# Binder design against a bacterial plasmid stabilization system protein

Target, a bacterial plasmid stabilization system protein: MYRIVFHKLVEEDLKKIDKSDVEKIFKTIEKKLMIDPISFGKPLIGELKGCRRLRIGIYRVVYRFDGEKVLVFILKIGFRRNSEVYMEAAKRINLPKVMC

Starting binder, a minibinder: SEERELRYGNTFPLVMMEVYRVADRLGISSKVAKEIADAVARVYKRAREAGDSPEEVARKLRRAARRLLRENQ

The predicted pose of the binder on its target:
């Protein structure tokens, strides 16, 4: 089972999301990404190469994982609309690695 | 510092995710779970404003979450 680590800006992402949808998103992260981050998300390309995205209704979770450390790093949670979630996630991949 | 801010930012979503997980396991309704999450968010805000260390913030959040979940079981 993978440990989840959130990028520091995910707190701000969650403020923009309806609370009942936040609950759904967290439950889906637990059921899917903590168990099998490879199978449930799809790989991304370009600036986000090495990251994956999980689709949850109108939301996207952009993440990467480390199979050796058994760690999933959640980079961004946002809306699918007009690729904004991916553009913002790309800005976050150059920040220092989060260590919990 | 940046590392300190990363630890704060990681703690809050983890505790919120735990609240929803435990509430579901205990049969607490989604409405009440959301109220608990809001109360935990207020504890987080106060602890950050007080200048608490990331470790103390984490302890306060987990303590509040556990108490509120038990009270609403």
């Amino acid at each position: 089972m993978y440990r989840i680590v959130f990028h520091k800006l995910v707190e701000e992402d969650l403020k923009k999301i309806d609370k009942s949808d936040v609950e759904k998103i967290f439950k889906t992260i637990e059921k899917k990404l903590m168990i099998d981050p490879i199978s449930f998300g799809k790989p991304l390309i370009g600036e986000l190469k090495g990251c994956r995205r999980l689709r949850i209704g109108i939301y996207r979770v952009v993440y990467r994982f480390d199979g050796e450390k058994v760690l999933v790093f959640i980079l961004k949670i946002g809306f699918r609309r007009n690729s904004e979630v991916y553009m913002e996630a790309a800005k976050r991949i150059n920040l220092p690695k989060v260590m919990c | 510092s940046e590392e300190r801010e990363l630890r704060y930012g990681n703690t809050f979503p983890l505790v919120m995710m735990e609240v929803y997980r435990v509430a579901d396991r205990l049969g607490i309704s989604s409405k009440v779970a959301k109220e608990i999450a809001d109360a935990v968010a207020r504890v987080y805000k106060r602890a950050r404003e007080a200048g608490d260390s990331p470790e103390e913030v984490a302890r306060k959040l987990r303590r509040a979450a556990r108490r509120l979940l038990r009270e609403n079981q």

All structures and binding changes here are computational predictions, not measurements.

## Around the target's F6 and F26

Y20, in the starting binder's helix 1, rests against the target's E23 and F26. Does Y20->W favour binding or disfavour it?

Prediction: It strongly disfavours it. The variant has no reliable binding pose, perhaps because tryptophan's double ring is too bulky for the space tyrosine fills. The starting design remains the incumbent, the best so far.

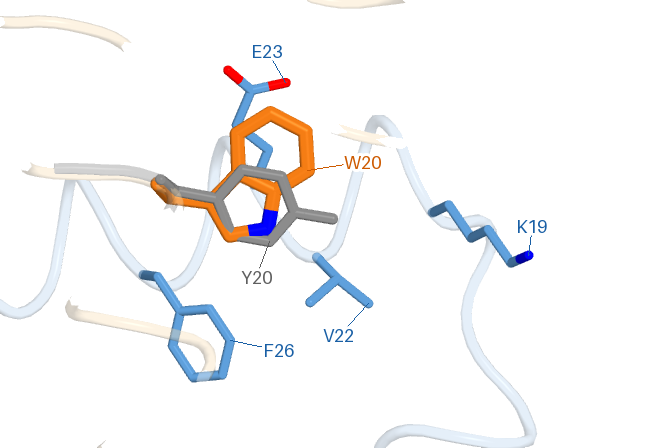
Y20->W laid onto the earlier design's pose near target K19, V22, E23 and F26, with the old side chain gray, the new one orange and target residues blue. Here and below, any dashes link polar atoms that lie close in one sampled model; the description keeps to bonds found in a majority of the models.

Binder P13, in helix 1, touches target F6 and L14, while D38, in helix 2, forms a salt bridge with target K19. Is P13->F + D38->Y likely to make the binder stickier?

Prediction: No, likely far less sticky. No convincing complex emerges. Phenylalanine may crowd the interface, and tyrosine lacks the charge to pair with lysine, but either mutation could be responsible.

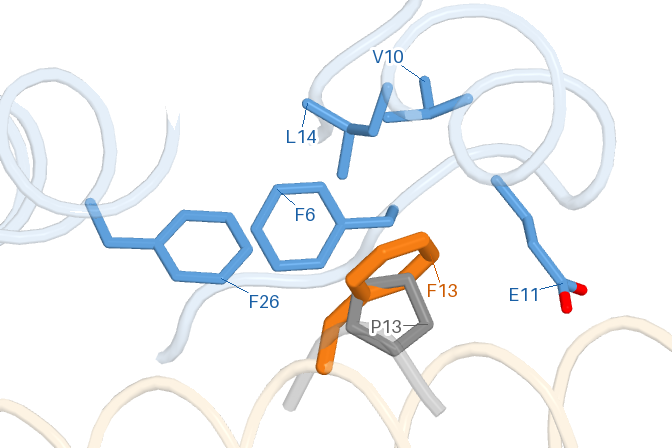
P13->F beside target F6, V10, E11, L14 and F26.

In binder helix 1, E2 lies against target P96 and L14 against target F6. What is the expected binding outcome of E2->Q + L14->F?

Prediction: Probably diminished binding. The binder's placement becomes uncertain. One mutation removes a negative charge and the other adds bulk, and their effects cannot be separated here.

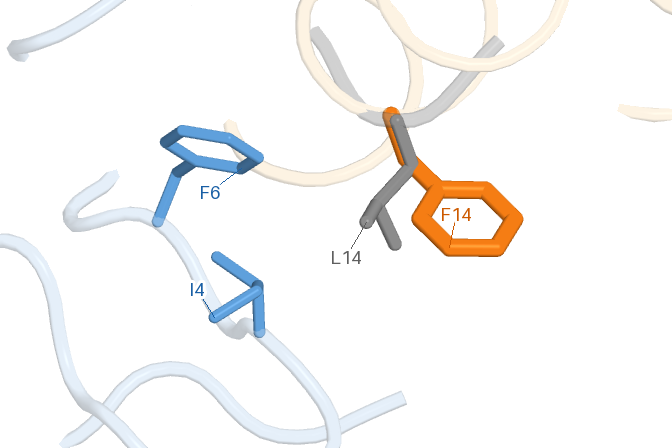
L14->F near target I4 and F6.

Binder P13 meets target F6 and L14, and Y44, in helix 2, both leans on and hydrogen-bonds to target E11. Can P13->K + Y44->H be regarded as beneficial for engaging the target?

Prediction: No, it is highly detrimental. The model finds no dependable pose. Burying lysine's charge among nonpolar residues is usually costly, and the shorter histidine may not reach target E11, so both mutations are suspect.

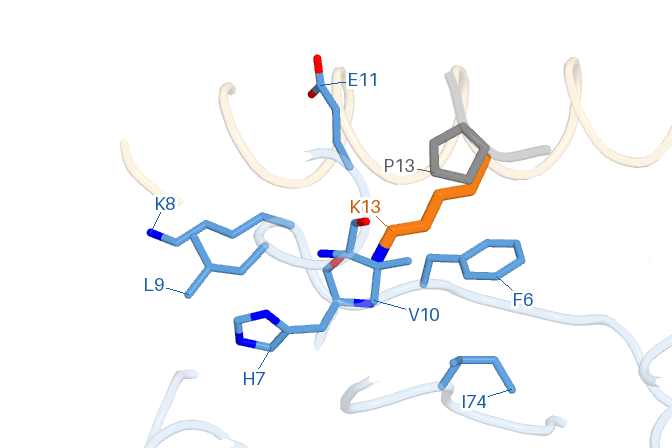
P13->K laid onto the earlier design's pose near target F6, K8, V10 and E11.

Binder P13 still contacts target F6 and L14, whereas A64, in helix 3, has no lasting contact with the target. What is the effect of P13->I + A64->V on binding?

Prediction: Positive, and strongly so. I13 touches target F6, V10, E11, L14 and F26, while V64 stays off the interface. Binder N10 gains contact with target F6, and binder M17 loses target I4. Isoleucine plausibly fills a mostly hydrophobic pocket and restores the backbone hydrogen bond that proline cannot donate, though V64 may also contribute. Both mutations enter the new incumbent.

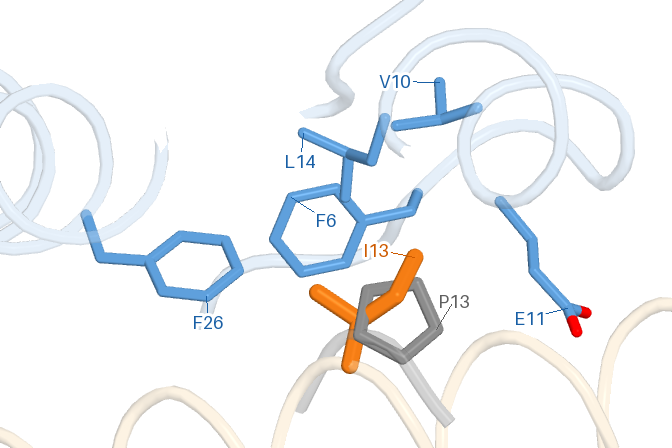
P13->I among target F6, V10, E11, L14 and F26.

Binder I13 now sits among target F6, V10, E11, L14 and F26. If we introduced I13->V, should we expect the binder to improve?

Prediction: No, expect a steep decline. The variant lacks a trustworthy pose. Valine branches like isoleucine but is one carbon shorter, and may leave the pocket underfilled.

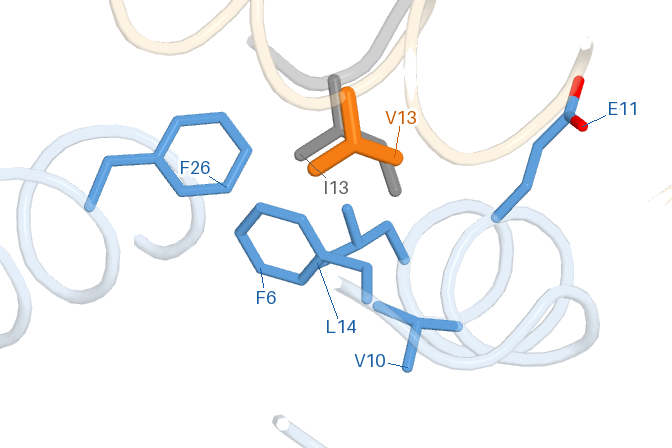
I13->V with target F6, V10, E11, L14 and F26.

Binder L14 touches target F6, and binder D38 pairs with target K19. Does L14->F + D38->S favour binding or disfavour it?

Prediction: Neither, it seems. F14 reaches target I4 as well as F6, S38 only grazes target K19, and binder K34 gains a hydrogen bond to target S20. The new contacts may offset the lost salt bridge, or none of these changes may matter much. The incumbent stays.

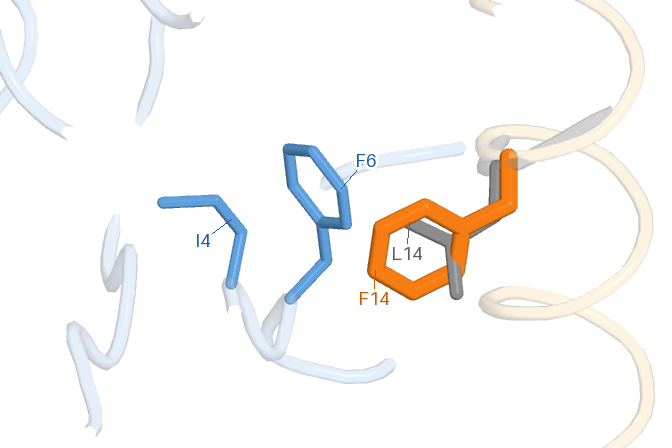
L14->F alongside target I4 and F6.

Binder I13 occupies the pocket formed by target F6, V10, E11, L14 and F26. Is I13->M likely to make the binder stickier?

Prediction: No, likely much less sticky. M13 keeps these partners except F26. Binder L14 also loses target F6, and a new salt bridge from binder K34 to target E23 does not compensate. The pocket appears to need isoleucine's shape as well as its hydrophobicity.

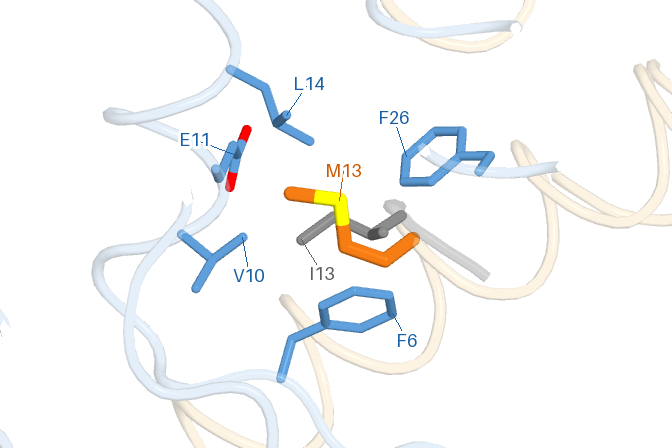
I13->M amid target F6, V10, E11, L14 and F26.

## Near the target's K8, K19 and K27

L6, early in binder helix 1, contacts target H7, K8 and P96. What is the expected binding outcome of L6->M?

Prediction: Probably improved binding. M6 gives up target H7, keeps K8 and P96, and adds F73 and M99. Its slender, flexible chain may adapt better to nonpolar surface around the target's C-terminal tail. This variant becomes the incumbent.

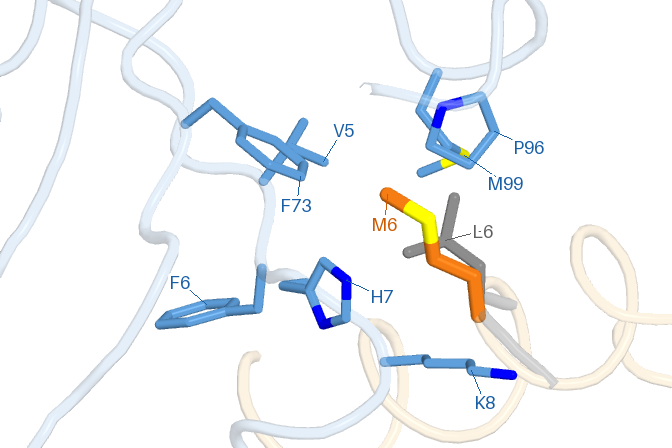
L6->M near target H7, K8, F73, P96 and M99.

In binder helix 1, G9 just brushes target E11, and V15 makes no consistent target contact. Can G9->L + V15->T be regarded as beneficial?

Prediction: No, it is severely detrimental. The complex has no well-defined pose. Leucine may obstruct a close approach that glycine allows, although the polar threonine could instead disturb the binder's own packing.

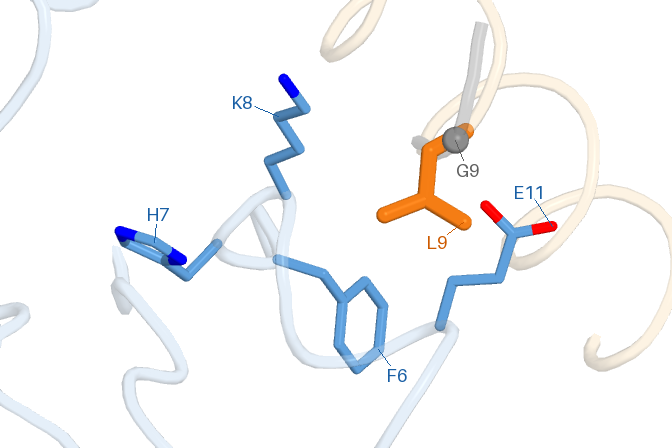
G9->L beside target F6, H7, K8 and E11.

K34, in binder helix 2, lies against target K19 and S20. What is the effect of K34->H on binding?

Prediction: Negative, by a wide margin. The binder adopts a different pose, with H34 touching target K15 and hydrogen-bonding to the backbone of target L14 and I17. These bonds belong to a less favourable arrangement overall, and they do not explain why the binder moves.

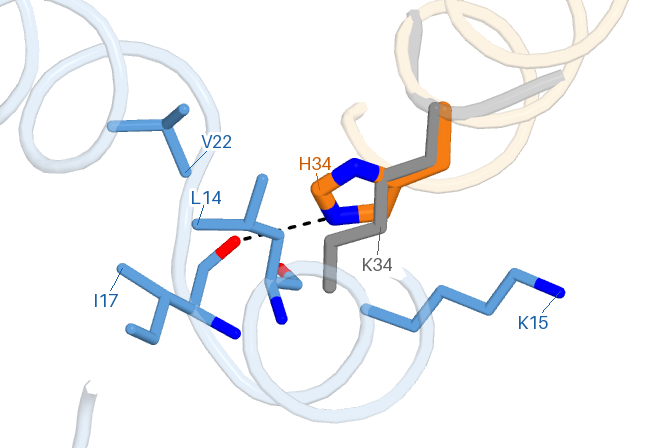
K34->H near target L14, K15, I17 and V22, with the old binder laid onto the variant's pose.

D24, in binder helix 1, rests on target K27 and forms a salt bridge with it. Should we expect D24->E to improve the binder?

Prediction: No, expect no meaningful change. E24 keeps the salt bridge, and binder N10 picks up contact with target V5. Either acid seems able to reach the flexible lysine. The incumbent retains D24.

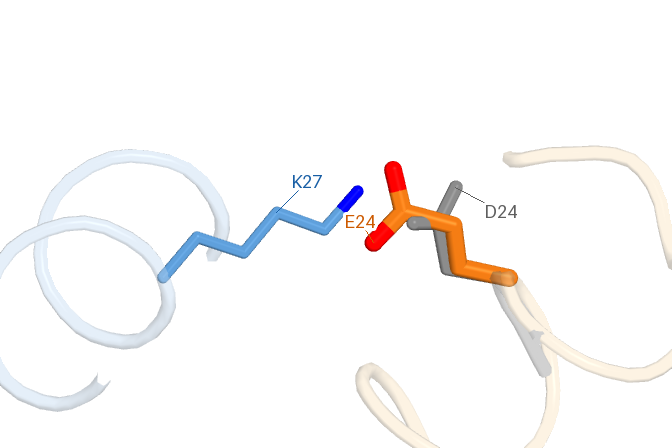
D24->E next to target K27.

In binder helix 1, M6 touches target K8, F73, P96 and M99, and F12 touches target E11. Does M6->L + F12->L favour binding or disfavour it?

Prediction: It disfavours it. L6 contacts target H7, K8 and V98, and L12 still meets target E11, but binder Y44 loses its hydrogen bond to that glutamate. Undoing the earlier gain from methionine probably costs something, while the share due to F12->L is unknown.

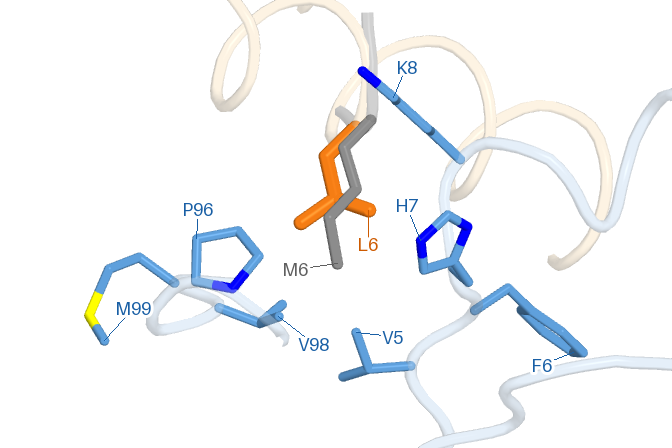
M6->L near target H7, K8, P96, V98 and M99.

T11, in binder helix 1, has no persistent target contact, and binder K34 lies against target K19 and S20. Is T11->A + K34->H likely to make the binder stickier?

Prediction: Yes, likely stickier. H34 now rests on target K19 and E23, binder M6 gains target V5, and A11 remains off the interface. Since K34->H alone fares badly on the same incumbent, T11->A evidently matters in this pairing. Alanine may steady helix 1, but it is not tested alone, so H34's contribution is unclear. Both mutations are carried forward.

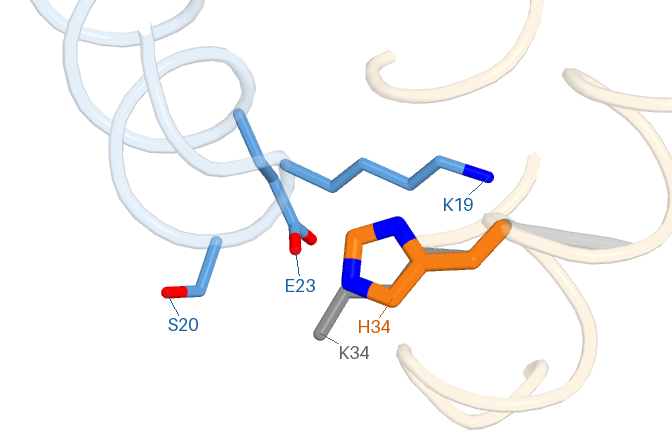
K34->H beside target K19, S20 and E23.

## Along the binder's first helix

Binder E5 skims target K8, and in the current incumbent M6 contacts target V5 and V98. What is the expected binding outcome of E5->D + M6->W?

Prediction: Probably diminished binding. W6 spreads over target K8, P96, V98 and M99, but D5 has no regular target partner, and binder E2 stops resting against target K8. The rigid ring may fit awkwardly despite its reach, or aspartate may weaken the helix.

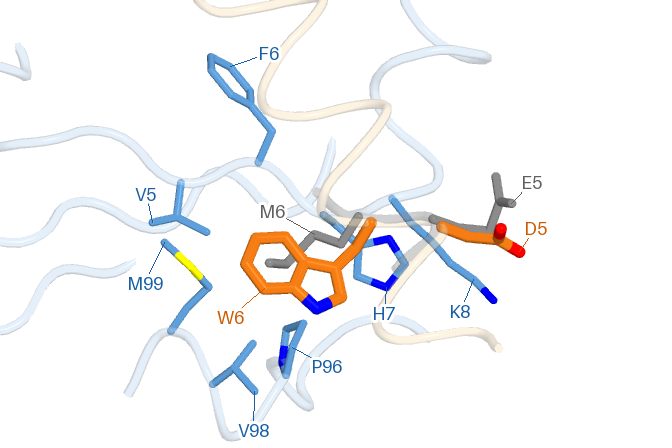
E5->D and M6->W near target V5, K8, P96, V98 and M99.

Binder M16 leans on target F26. Can M16->F be regarded as beneficial for engaging the target?

Prediction: No, it is detrimental. F16 touches the same residue and gains no other partner. The contacts do not explain the decline, though a stiff ring may settle less easily here than methionine.

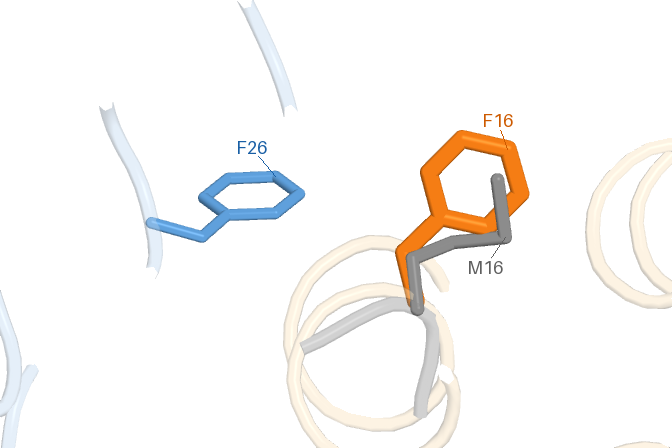
M16->F against target F26.

Binder I13 still contacts target F6, V10, E11, L14 and F26. On the present incumbent, what is the effect of I13->V?

Prediction: Negative. This time the variant has a defined pose, in which V13 loses target V10 while binder M6 gains target M99. The penalty is milder than before, but again suggests that valine is too small for the pocket.

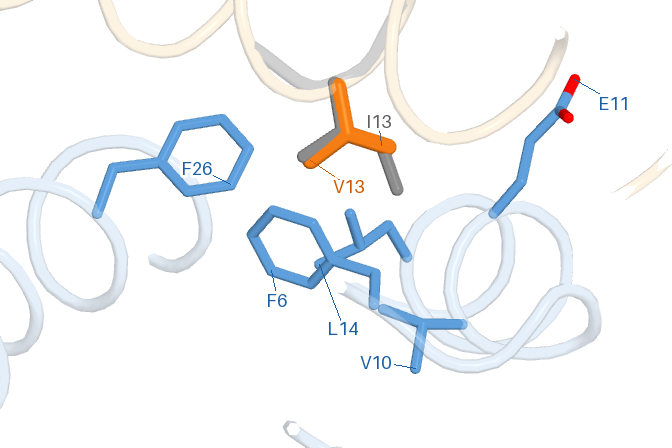
I13->V surrounded by target F6, V10, E11, L14 and F26.

Binder E2 lies against target K8 and forms a salt bridge with it. If we introduced E2->D, should we expect improvement?

Prediction: No, expect little change. D2 preserves both interactions, suggesting that a shorter acid is adequate at this end of the helix. The incumbent keeps E2.

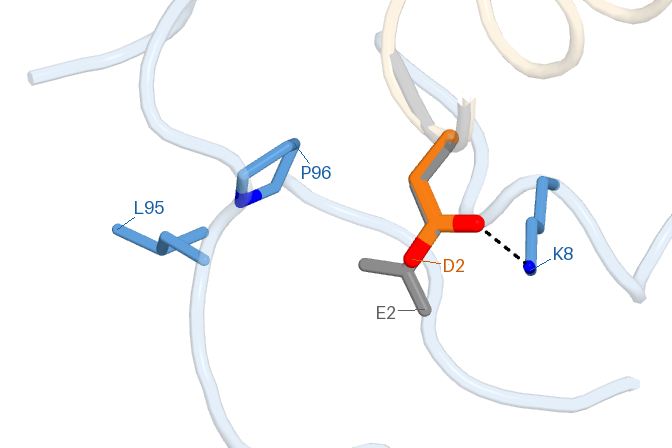
E2->D near target K8, L95 and P96.

Binder N10 touches target F6, in a strand, and hydrogen-bonds to its backbone. Does N10->I favour binding or disfavour it?

Prediction: It heavily disfavours it. No credible pose remains. Isoleucine's side chain cannot form hydrogen bonds, so it probably leaves a target backbone group covered but without a partner.

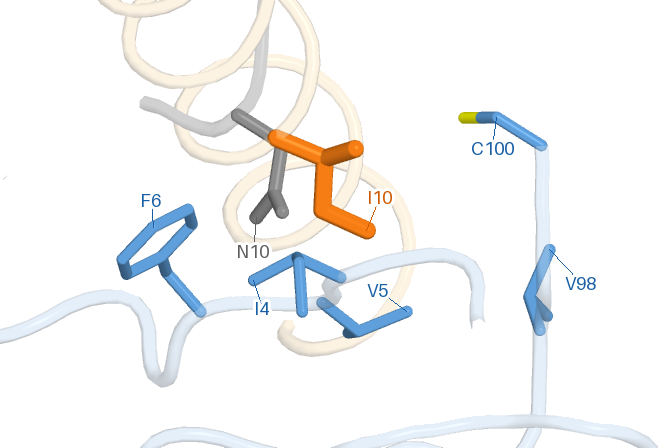
N10->I near target I4, V5, F6, V98 and C100.

## What this target wants from a binder

The best design combines L6->M, T11->A, P13->I, K34->H and A64->V. It has a confidently modelled interface and is predicted to bind far better than the starting binder.

Final sequence: SEEREMRYGNAFILVMMEVYRVADRLGISSKVAHEIADAVARVYKRAREAGDSPEEVARKLRRVARRLLRENQ

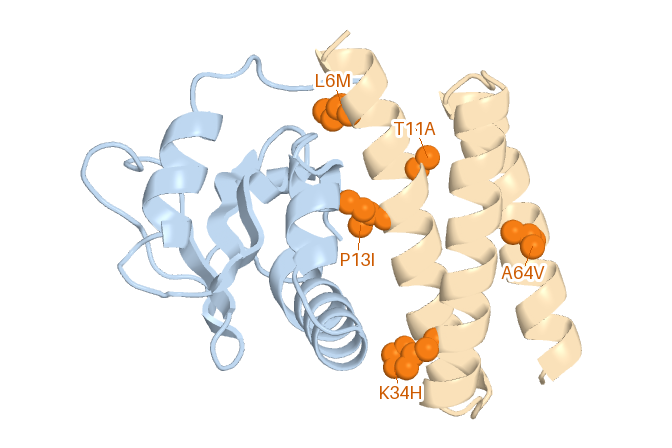
The final complex, with the target pale blue, the binder pale orange and side chains that differ from the start shown as orange spheres.

The predictions favour a closely fitted hydrophobic centre on binder helix 1. Position 13 does best with isoleucine, which spans the target's F6, V10, L14 and F26 and outperforms both valine and methionine. Binder L14, M16, M17 and Y20 extend this packing over target F6 and F26. Methionine is preferred to leucine at binder position 6, near the target's tail, and position 10 appears to need a side chain like asparagine that can hydrogen-bond to the backbone of target F6.

Around this centre, the modelled design pairs binder acids at 2, 24 and 38 with target K8, K27 and K19, and either acid serves at 2 and 24. Binder R21 pairs with target E30, while binder S30 and Y44 hydrogen-bond to target E23 and E11, though these bonds are not tested individually. Histidine at binder position 34 is favoured only alongside A11.

The predictions argue against larger rings at binder positions 16 and 20 and against replacing N10 with a nonpolar residue. Bulk at position 9, and a ring or charge at 13, also look risky, although that evidence comes from paired mutations.